Mutating a nanobody against a MoaD/ThiS family protein

The starting design is a 122-residue nanobody that sits against a largely helical face of a MoaD/ThiS family protein from an Actinomycetes bacterium.

Target sequence: MRILLFASLREIAGTDALESSAVSVGDLIEELTARLGPEFARILRAGAIVVNGSTAGPDQALSPDDEVGLLPPVSGGAGMRPSPRALFPHDASRKE

Starting binder: QVQLVETGGGLVQAGGSLRLSCAASGNISSAYNMGWYRQAPGKQRELVAAIFSRGRTIYADSVQGRFTISRDNAKNAVYLQMNSLTPEDTAVYFCNAGYPDARDPGGYIDYWGQGTQVTVSS

Folding the sequences together gives this model.
């Protein structure tokens, strides 16, 4: 199915759409964490996932014909301030 | 603390095969998601393949059907079998292991290896 990206999620991913074969919203989040990184996934979890026009939770099943939209959280103007972990979530894992 | 070490890289002719191995020094749980990433010169790092804690696998479109990710929990290892290699597969390949951080909602803890060079000559 096609996954539409909006606002800051589009900017982080560098694209307005992705293709996925995930069978649930939870599986989609897992896949996007791997593909786009944990910062993307954290912003997504703060926002909303919309399936066929309705907000969906992690247990929502997905099928190939579903229309999926990924919406970041709405802020009152200044934008979201990422935590230090969100900016560099695996800095400690880069042991060199 | 987990450290990951990649092995199996090298120079190979187009059409050839390589098998990458990633060994963990430390306590890797079967609950970890594991993955292989690559970065070619002048390009951003990209996902090649992932194997999730429940066994589901995903692949980049460019490697689907040619590459296979697998894990051996008894050996604390993840593997990438790479067949039908082309020069476009030339990159540094990195191993990643990670899991959601239960203490930080929305957070994720992961670990990266140092990388292993794969060079595919024409």
């Amino acid at each position: 199915m096609r996954i539409l990206l909006f606002a800051s999620l589009r900017e982080i991913a560098g694209t307005d759409a992705l293709e996925s074969s995930a069978v649930s919203v939870g599986d989609l989040i897992e896949e996007l964490t791997a593909r786009l990184g944990p910062e993307f996934a954290r912003i997504l979890r703060a926002g909303a996932i919309v399936v066929n026009g309705s907000t969906a939770g992690p247990d929502q099943a997905l099928s190939p014909d579903d229309e999926v939209g990924l919406l970041p959280p709405v802020s009152g103007g200044a934008g979201m301030r990422p935590s230090p972990r969100a900016l560099f979530p695996h800095d400690a894992s880069r042991k060199e | 603390q987990v450290q990951l070490v990649e092995t199996g890289g090298g120079l190979v002719q187009a059409g050839g095969s390589l098998r990458l191995s990633c060994a963990a020094s430390g306590n890797i749980s079967s609950a970890y998601n594991m993955g292989w990433y690559r970065q070619a010169p002048g390009k951003q790092r990209e996902l090649v393949a992932a194997i999730f804690s429940r066994g589901r696998t995903i692949y980049a479109d460019s490697v689907q059907g040619r590459f296979t990710i697998s894990r051996d929990n008894a050996k604390n290892a993840v593997y990438l079998q790479m067949n039908s290699l082309t020069p476009e597969d030339t990159a540094v390949y990195f191993c990643n292991a990670g899991y959601p951080d239960a203490r930080d909602p929305g957070g994720y803890i992961d670990y990266w290896g140092q990388g292993t060079q794969v060079t595919v000559s024409s």

All structures and binding outcomes here are computational predictions, and none has been measured. Numbering is sequential along each chain, and residues belong to the binder unless marked as the target's.

In CDR2, R54 forms a salt bridge with target D27, R56 pairs with target D27 and E31, and F52 and I58 pack alongside. Framework Y37 hydrogen-bonds to the backbone of target A34, L47 lies against target A34 and R35, and W112 meets target H90. From CDR3, Y108 rests on target T33 and P38. This design is the first reference, the best so far against which each step is judged.

Step 1 is A50F+I58H+D110T. I58 lies against target E31, while A50 and D110 only graze target A34 and H90, respectively. The combination is predicted to destabilize the complex greatly, and no reliable pose emerges. Two new rings in CDR2 may crowd the helix.

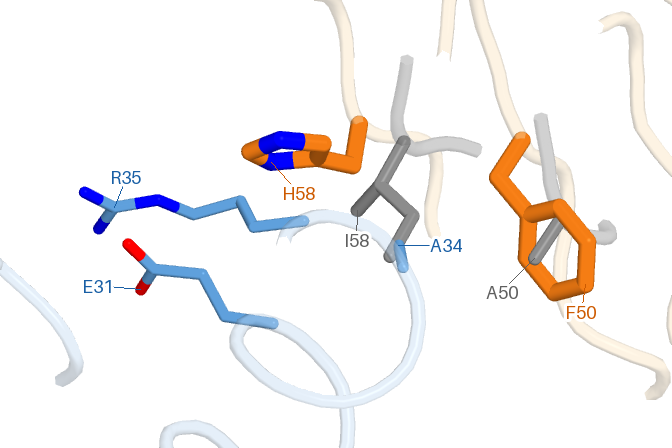
I58H and A50F near target E31, A34 and R35, with old side chains gray, new ones orange and target residues blue. Here and below, any dashes link polar atoms that lie close in one sampled model; the text counts only contacts that most of the models share.

Step 2, N33R+R56K+Y108R, alters a light contact with target E30, the salt bridges of R56 and the ring on target T33 and P38. The modelled interaction gets much weaker, leaving the pose uncertain. Lysine keeps the charge but may not span two carboxylates as arginine can.

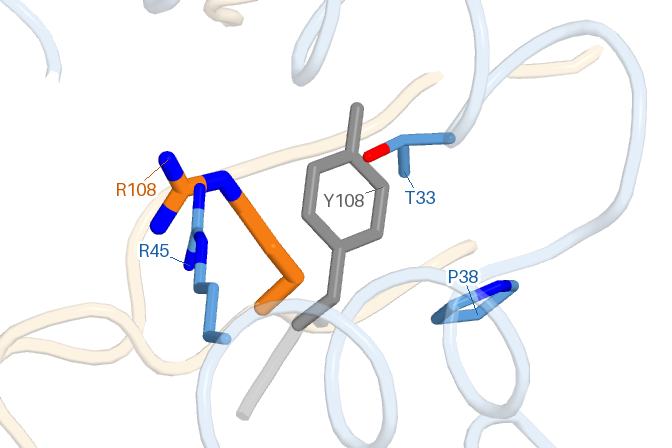
Y108R overlaid on the reference pose, with target T33, P38 and R45.

Step 3 makes Y32L+G106R. Y32 has no steady partner, and G106 brushes target R42 and R45. The pair is predicted to destabilize the complex severely. With no dependable pose, repulsion between arginines is only one possible contributor.

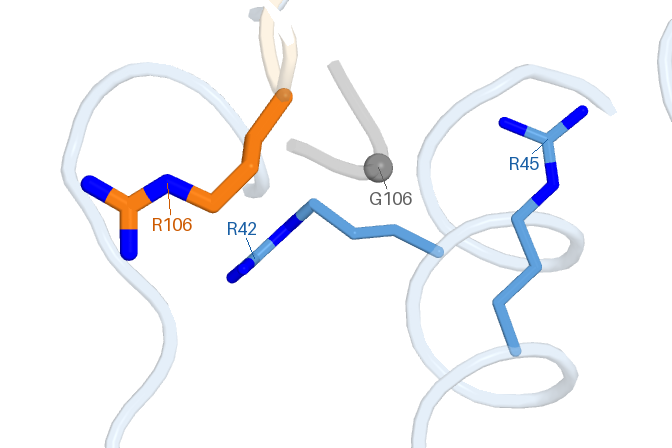
G106R placed on the reference pose beside target R42 and R45.

In step 4, N33R+P100R+Y108R, the asparagine skims target E30, the proline has no regular contact, and the tyrosine covers target T33 and P38. The modelled interaction weakens sharply and has no settled geometry. Three added positive charges may be too many near target R45.

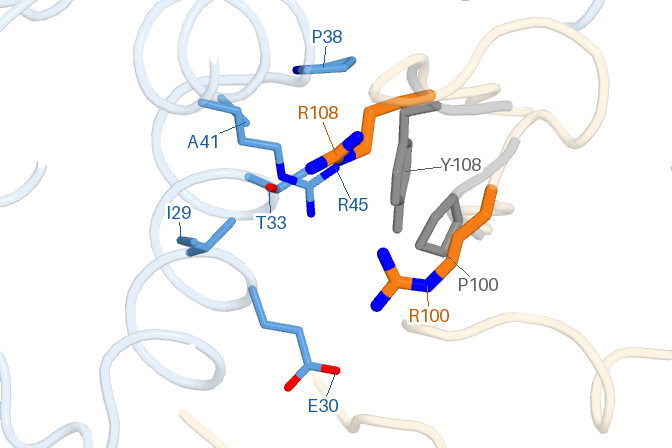
Y108R and P100R on the reference pose, with target E30, T33, P38 and R45.

Step 5, R56A+G106S+D110N, replaces the arginine paired with target D27 and E31, plus two residues that graze target R42, R45 and H90. A large destabilization is predicted, with no clear placement. Loss of the salt bridges is a plausible cause, though it is not tested alone.

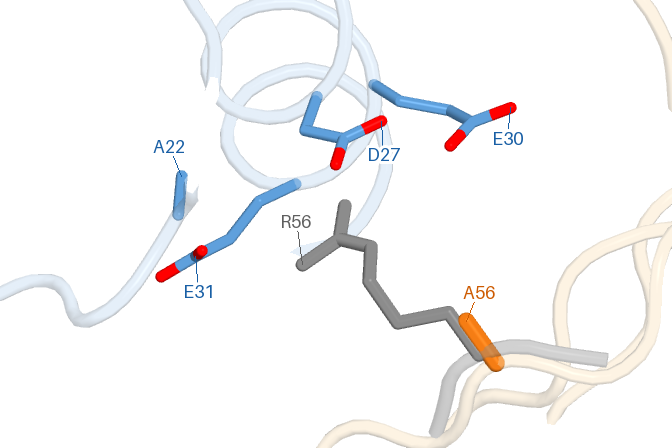
R56A superimposed on the reference pose near target A22, D27, E30 and E31.

Step 6 brings N33H+I58L to positions that lightly touch target E30 and pack against target E31, respectively. The modelled interaction becomes far weaker. No trustworthy pose remains, so contacts cannot explain why such modest changes cost so much.

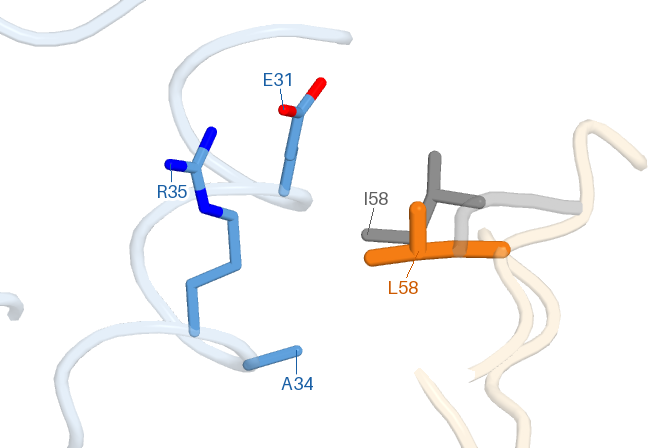
I58L beside target E31, A34 and R35.

Step 7 is F52N+R56K+Y111S. F52 covers target E30 and A34, R56 bridges target D27 and E31, and Y111 has no steady contact. The set is predicted to destabilize the complex strongly, and the pose is unresolved. CDR2 may lose nonpolar packing and salt-bridge geometry together.

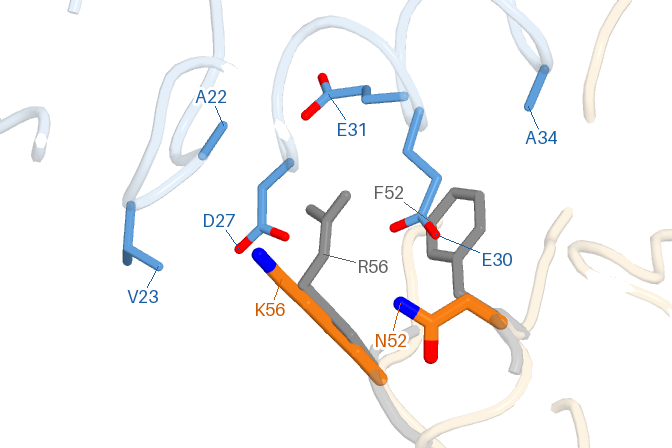
R56K and F52N laid over the reference pose, with target D27, E30, E31 and A34.

Step 8 introduces A31V+N33R+I58V. A31 lacks a regular partner, N33 grazes target E30, and I58 rests on target E31. The modelled interaction gets much weaker, without a reliable pose. Arginine may be too long for position 33, or valine too short for 58.

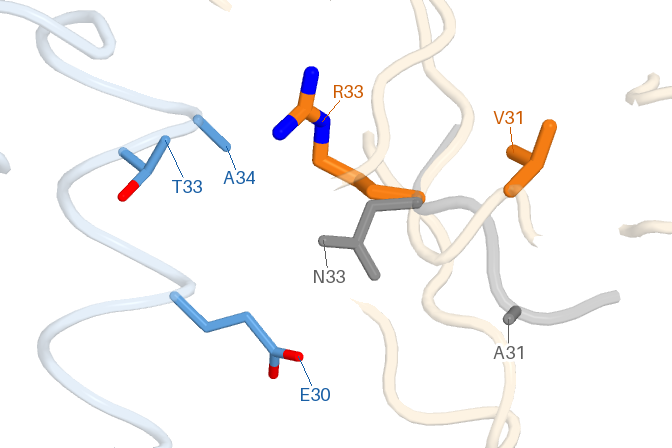
N33R and A31V on the reference pose near target E30, T33 and A34.

Step 9, R56Q+I58Q+Y108F, changes both residues packed or paired with target E31 and the ring on target T33 and P38. The predicted destabilization is large, and no convincing pose appears. Glutamine cannot form the salt bridges of R56, which may matter more than the missing tyrosine hydroxyl.

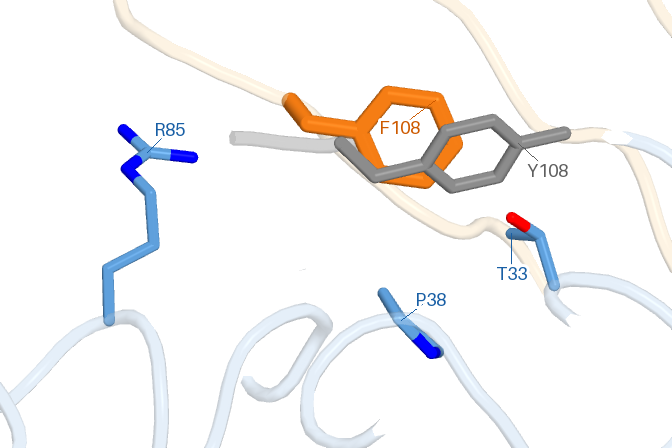
Y108F overlaid on the reference pose, with target T33, P38 and R85.

Step 10 makes F52L+I58L+G106R. F52 lies on target E30 and A34, I58 meets target E31, and G106 skims target R42 and R45. The combination is predicted to stabilize the complex and becomes the reference. The pose shifts: L52 packs against target E30 and E31, L58 stays on target E31, and R106 lies along target R42, R45 and A46, despite the nearby like charge. S53 gains backbone and side-chain hydrogen bonds to target E30, while target D27 loses its salt bridge with R54 and its backbone hydrogen bond with R56. Since I58L and G106R each appeared in an unfavorable set, F52L may permit a seating that suits them, although no variant isolates it.

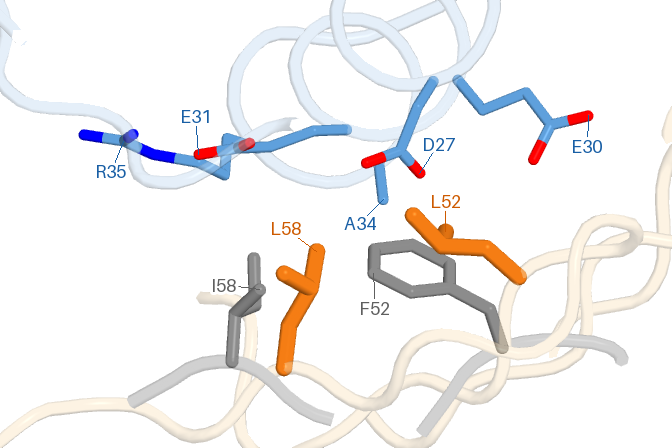
F52L and I58L among target D27, E30, E31, A34 and R35.

Step 11 is S53Y+R54H+R56S. S53 hydrogen-bonds to target E30, R54 now forms a salt bridge with that same glutamate, and R56 pairs with target D27 and E31. The modelled interaction weakens greatly and loses its defined pose, probably because much of the polar network on this acidic patch is removed at once.

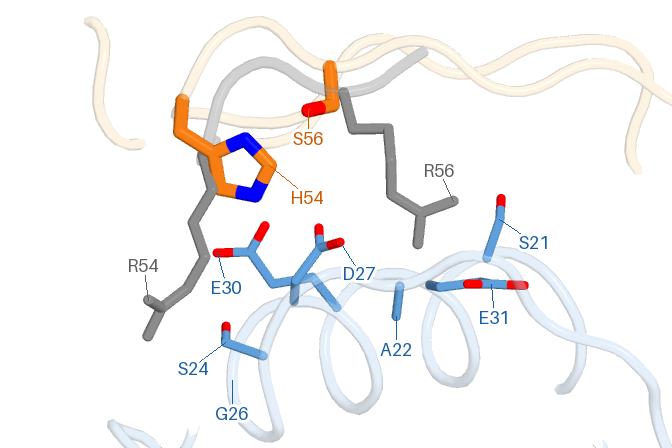
R54H and R56S placed on the reference pose, with target S21, D27, E30 and E31.

Step 12, N33H+Y108V, replaces an asparagine grazing target E30 and the tyrosine on target T33 and P38. The modelled interaction gets much stronger, and both mutations join the reference. H33 packs against target T33 and A34, while V108 keeps contact with target T33. Y32 now reaches target E30 and R45, and R56 hydrogen-bonds to target S21, though L47 and R54 lose some packing. The smaller valine may leave room for the histidine ring, which would fit the poor showing of N33H alongside Y108 in step 6.

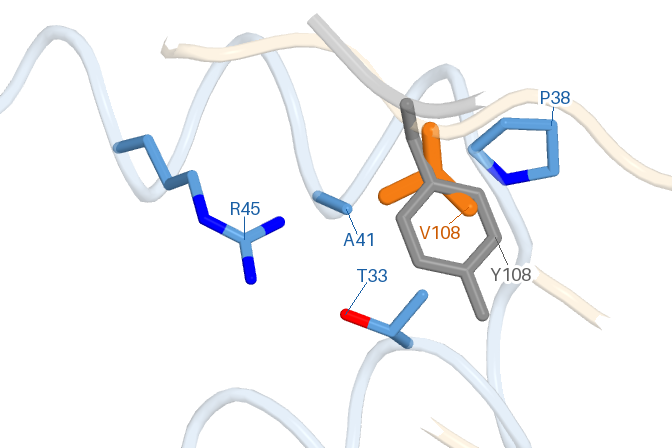
Y108V with target T33, P38, A41 and R45.

Step 13 introduces Y32H+L58D+R106E. Y32 contacts target E30 and R45, L58 rests on target E31, and R106 lies along target R45 and A46. The set is predicted to destabilize the complex severely, leaving no credible pose. Aspartate at 58 would face a glutamate, so repulsion is a likely contributor.

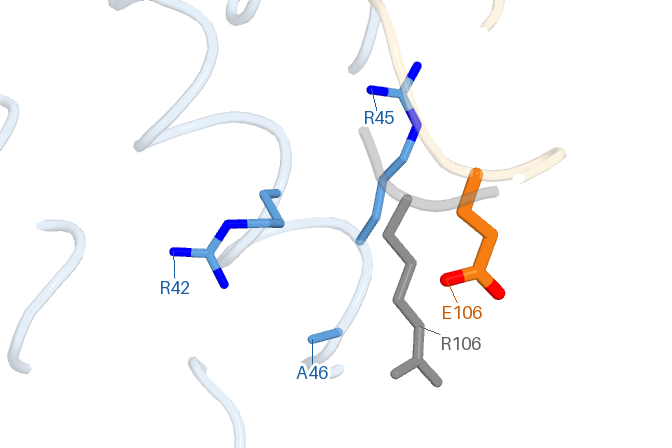
R106E superimposed on the reference pose beside target R42, R45 and A46.

Step 14 is Y32L+G98A+P100D. Of the three, only Y32 has steady contacts, with target E30 and R45. The mutations are predicted to stabilize the complex and are carried forward. D100 forms a salt bridge with target R45, the backbone of G107 hydrogen-bonds to that arginine, and V108 gains contact with target P38. L32 only brushes the target and A98 has no steady partner, so the new charge pair seems the likeliest explanation, though effects on loop shape are possible.

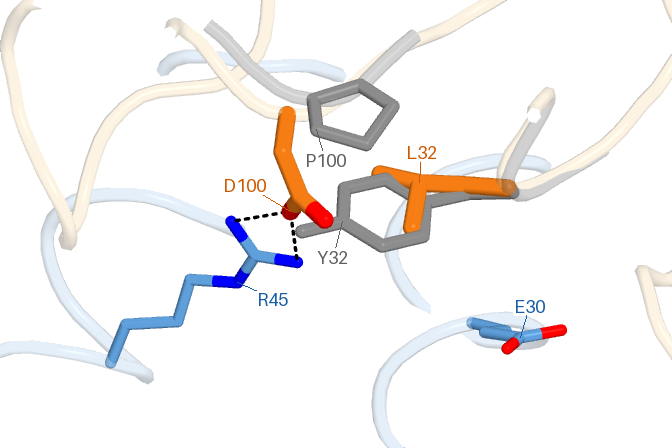
Y32L and P100D with target E30 and R45.

Step 15 makes L32E+D100N+R106L. L32 grazes target E30 and R45, D100 pairs with target R45, and R106 packs against target R45 and A46. The modelled interaction is essentially unchanged, and the reference stays. E32 takes over the salt bridge and touches target E30 and T33, N100 hydrogen-bonds to target R45, and L106 covers target R42, R45 and A46. V108 and D110 lose contact with target P38. Gains and losses appear to cancel, suggesting that either loop can supply the acid.

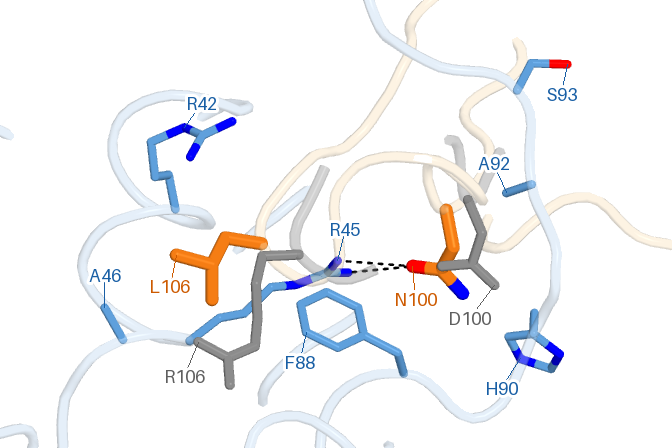
R106L and D100N near target R42, R45 and A46, with the earlier binder laid onto the new pose.

In step 16, L32W+L52T+R54A, L52 packs against target E30 and E31, whereas L32 and R54 only brush target E30, L32 also grazing target R45. The modelled interaction becomes far weaker, with no reliable pose. Threonine may not replace the packing of leucine, and tryptophan may be too bulky.

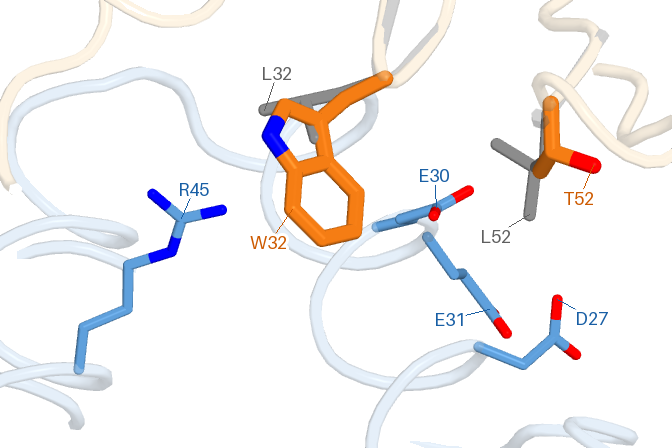
L52T and L32W on the reference pose, with target D27, E30, E31 and R45.

Step 17, L32F+L52V+D104G, changes the same two leucines and an aspartate paired with target R42. It is predicted to destabilize the complex greatly, and the pose is uncertain. Glycine gives up the salt bridge and may loosen CDR3, while valine, like threonine, may be too short at 52.

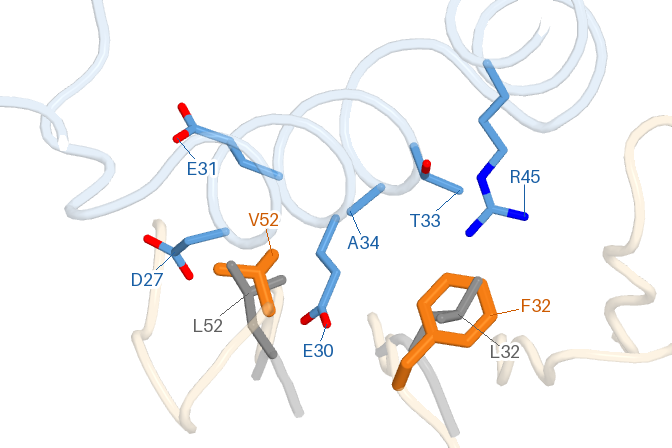
L52V and L32F overlaid on the reference pose near target E30, E31, A34 and R45.

The best design is the one from step 14, with a modelled interaction far stronger than that of the start. It carries Y32L+N33H+F52L+I58L+G98A+P100D+G106R+Y108V.

Final binder: QVQLVETGGGLVQAGGSLRLSCAASGNISSALHMGWYRQAPGKQRELVAAILSRGRTLYADSVQGRFTISRDNAKNAVYLQMNSLTPEDTAVYFCNAAYDDARDPRGVIDYWGQGTQVTVSS

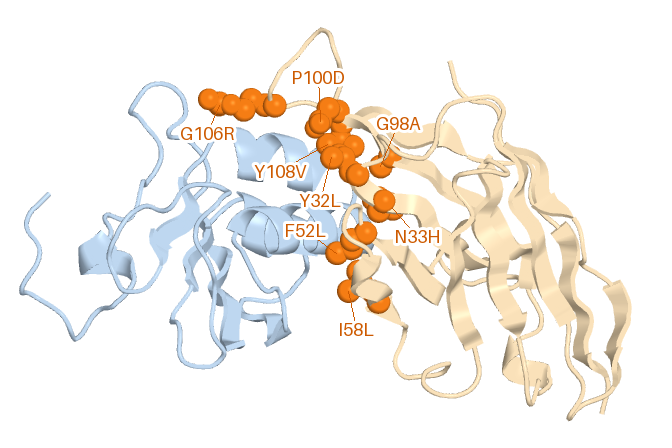
The whole final complex, with the target pale blue, the binder pale orange and side chains that differ from the start as orange spheres.

The predictions favor a binder that complements two oppositely charged patches. On the acidic side, they favor arginine at 56 for target D27 and E31, a small hydrogen-bonding residue at 53 for target E30, and leucines at 52 and 58 along the glutamate side chains. On the basic side, they favor acids at 100 and 104 for target R45 and R42, with position 32 a possible alternative to 100. Position 106 seems to need packing more than charge. Between the patches, Y37 holds the backbone of target A34, L47 meets target R35, and histidine at 33 with a compact valine at 108 covers target T33, A34 and P38.

The predictions disfavor sets that replace R56, put shorter or polar residues at 52 or 58, or place arginine at 33 or 108. These trends all come from combined mutations, and context matters: N33H, I58L, G106R and Y32L each appear in a much weaker modelled complex as well as in the best one.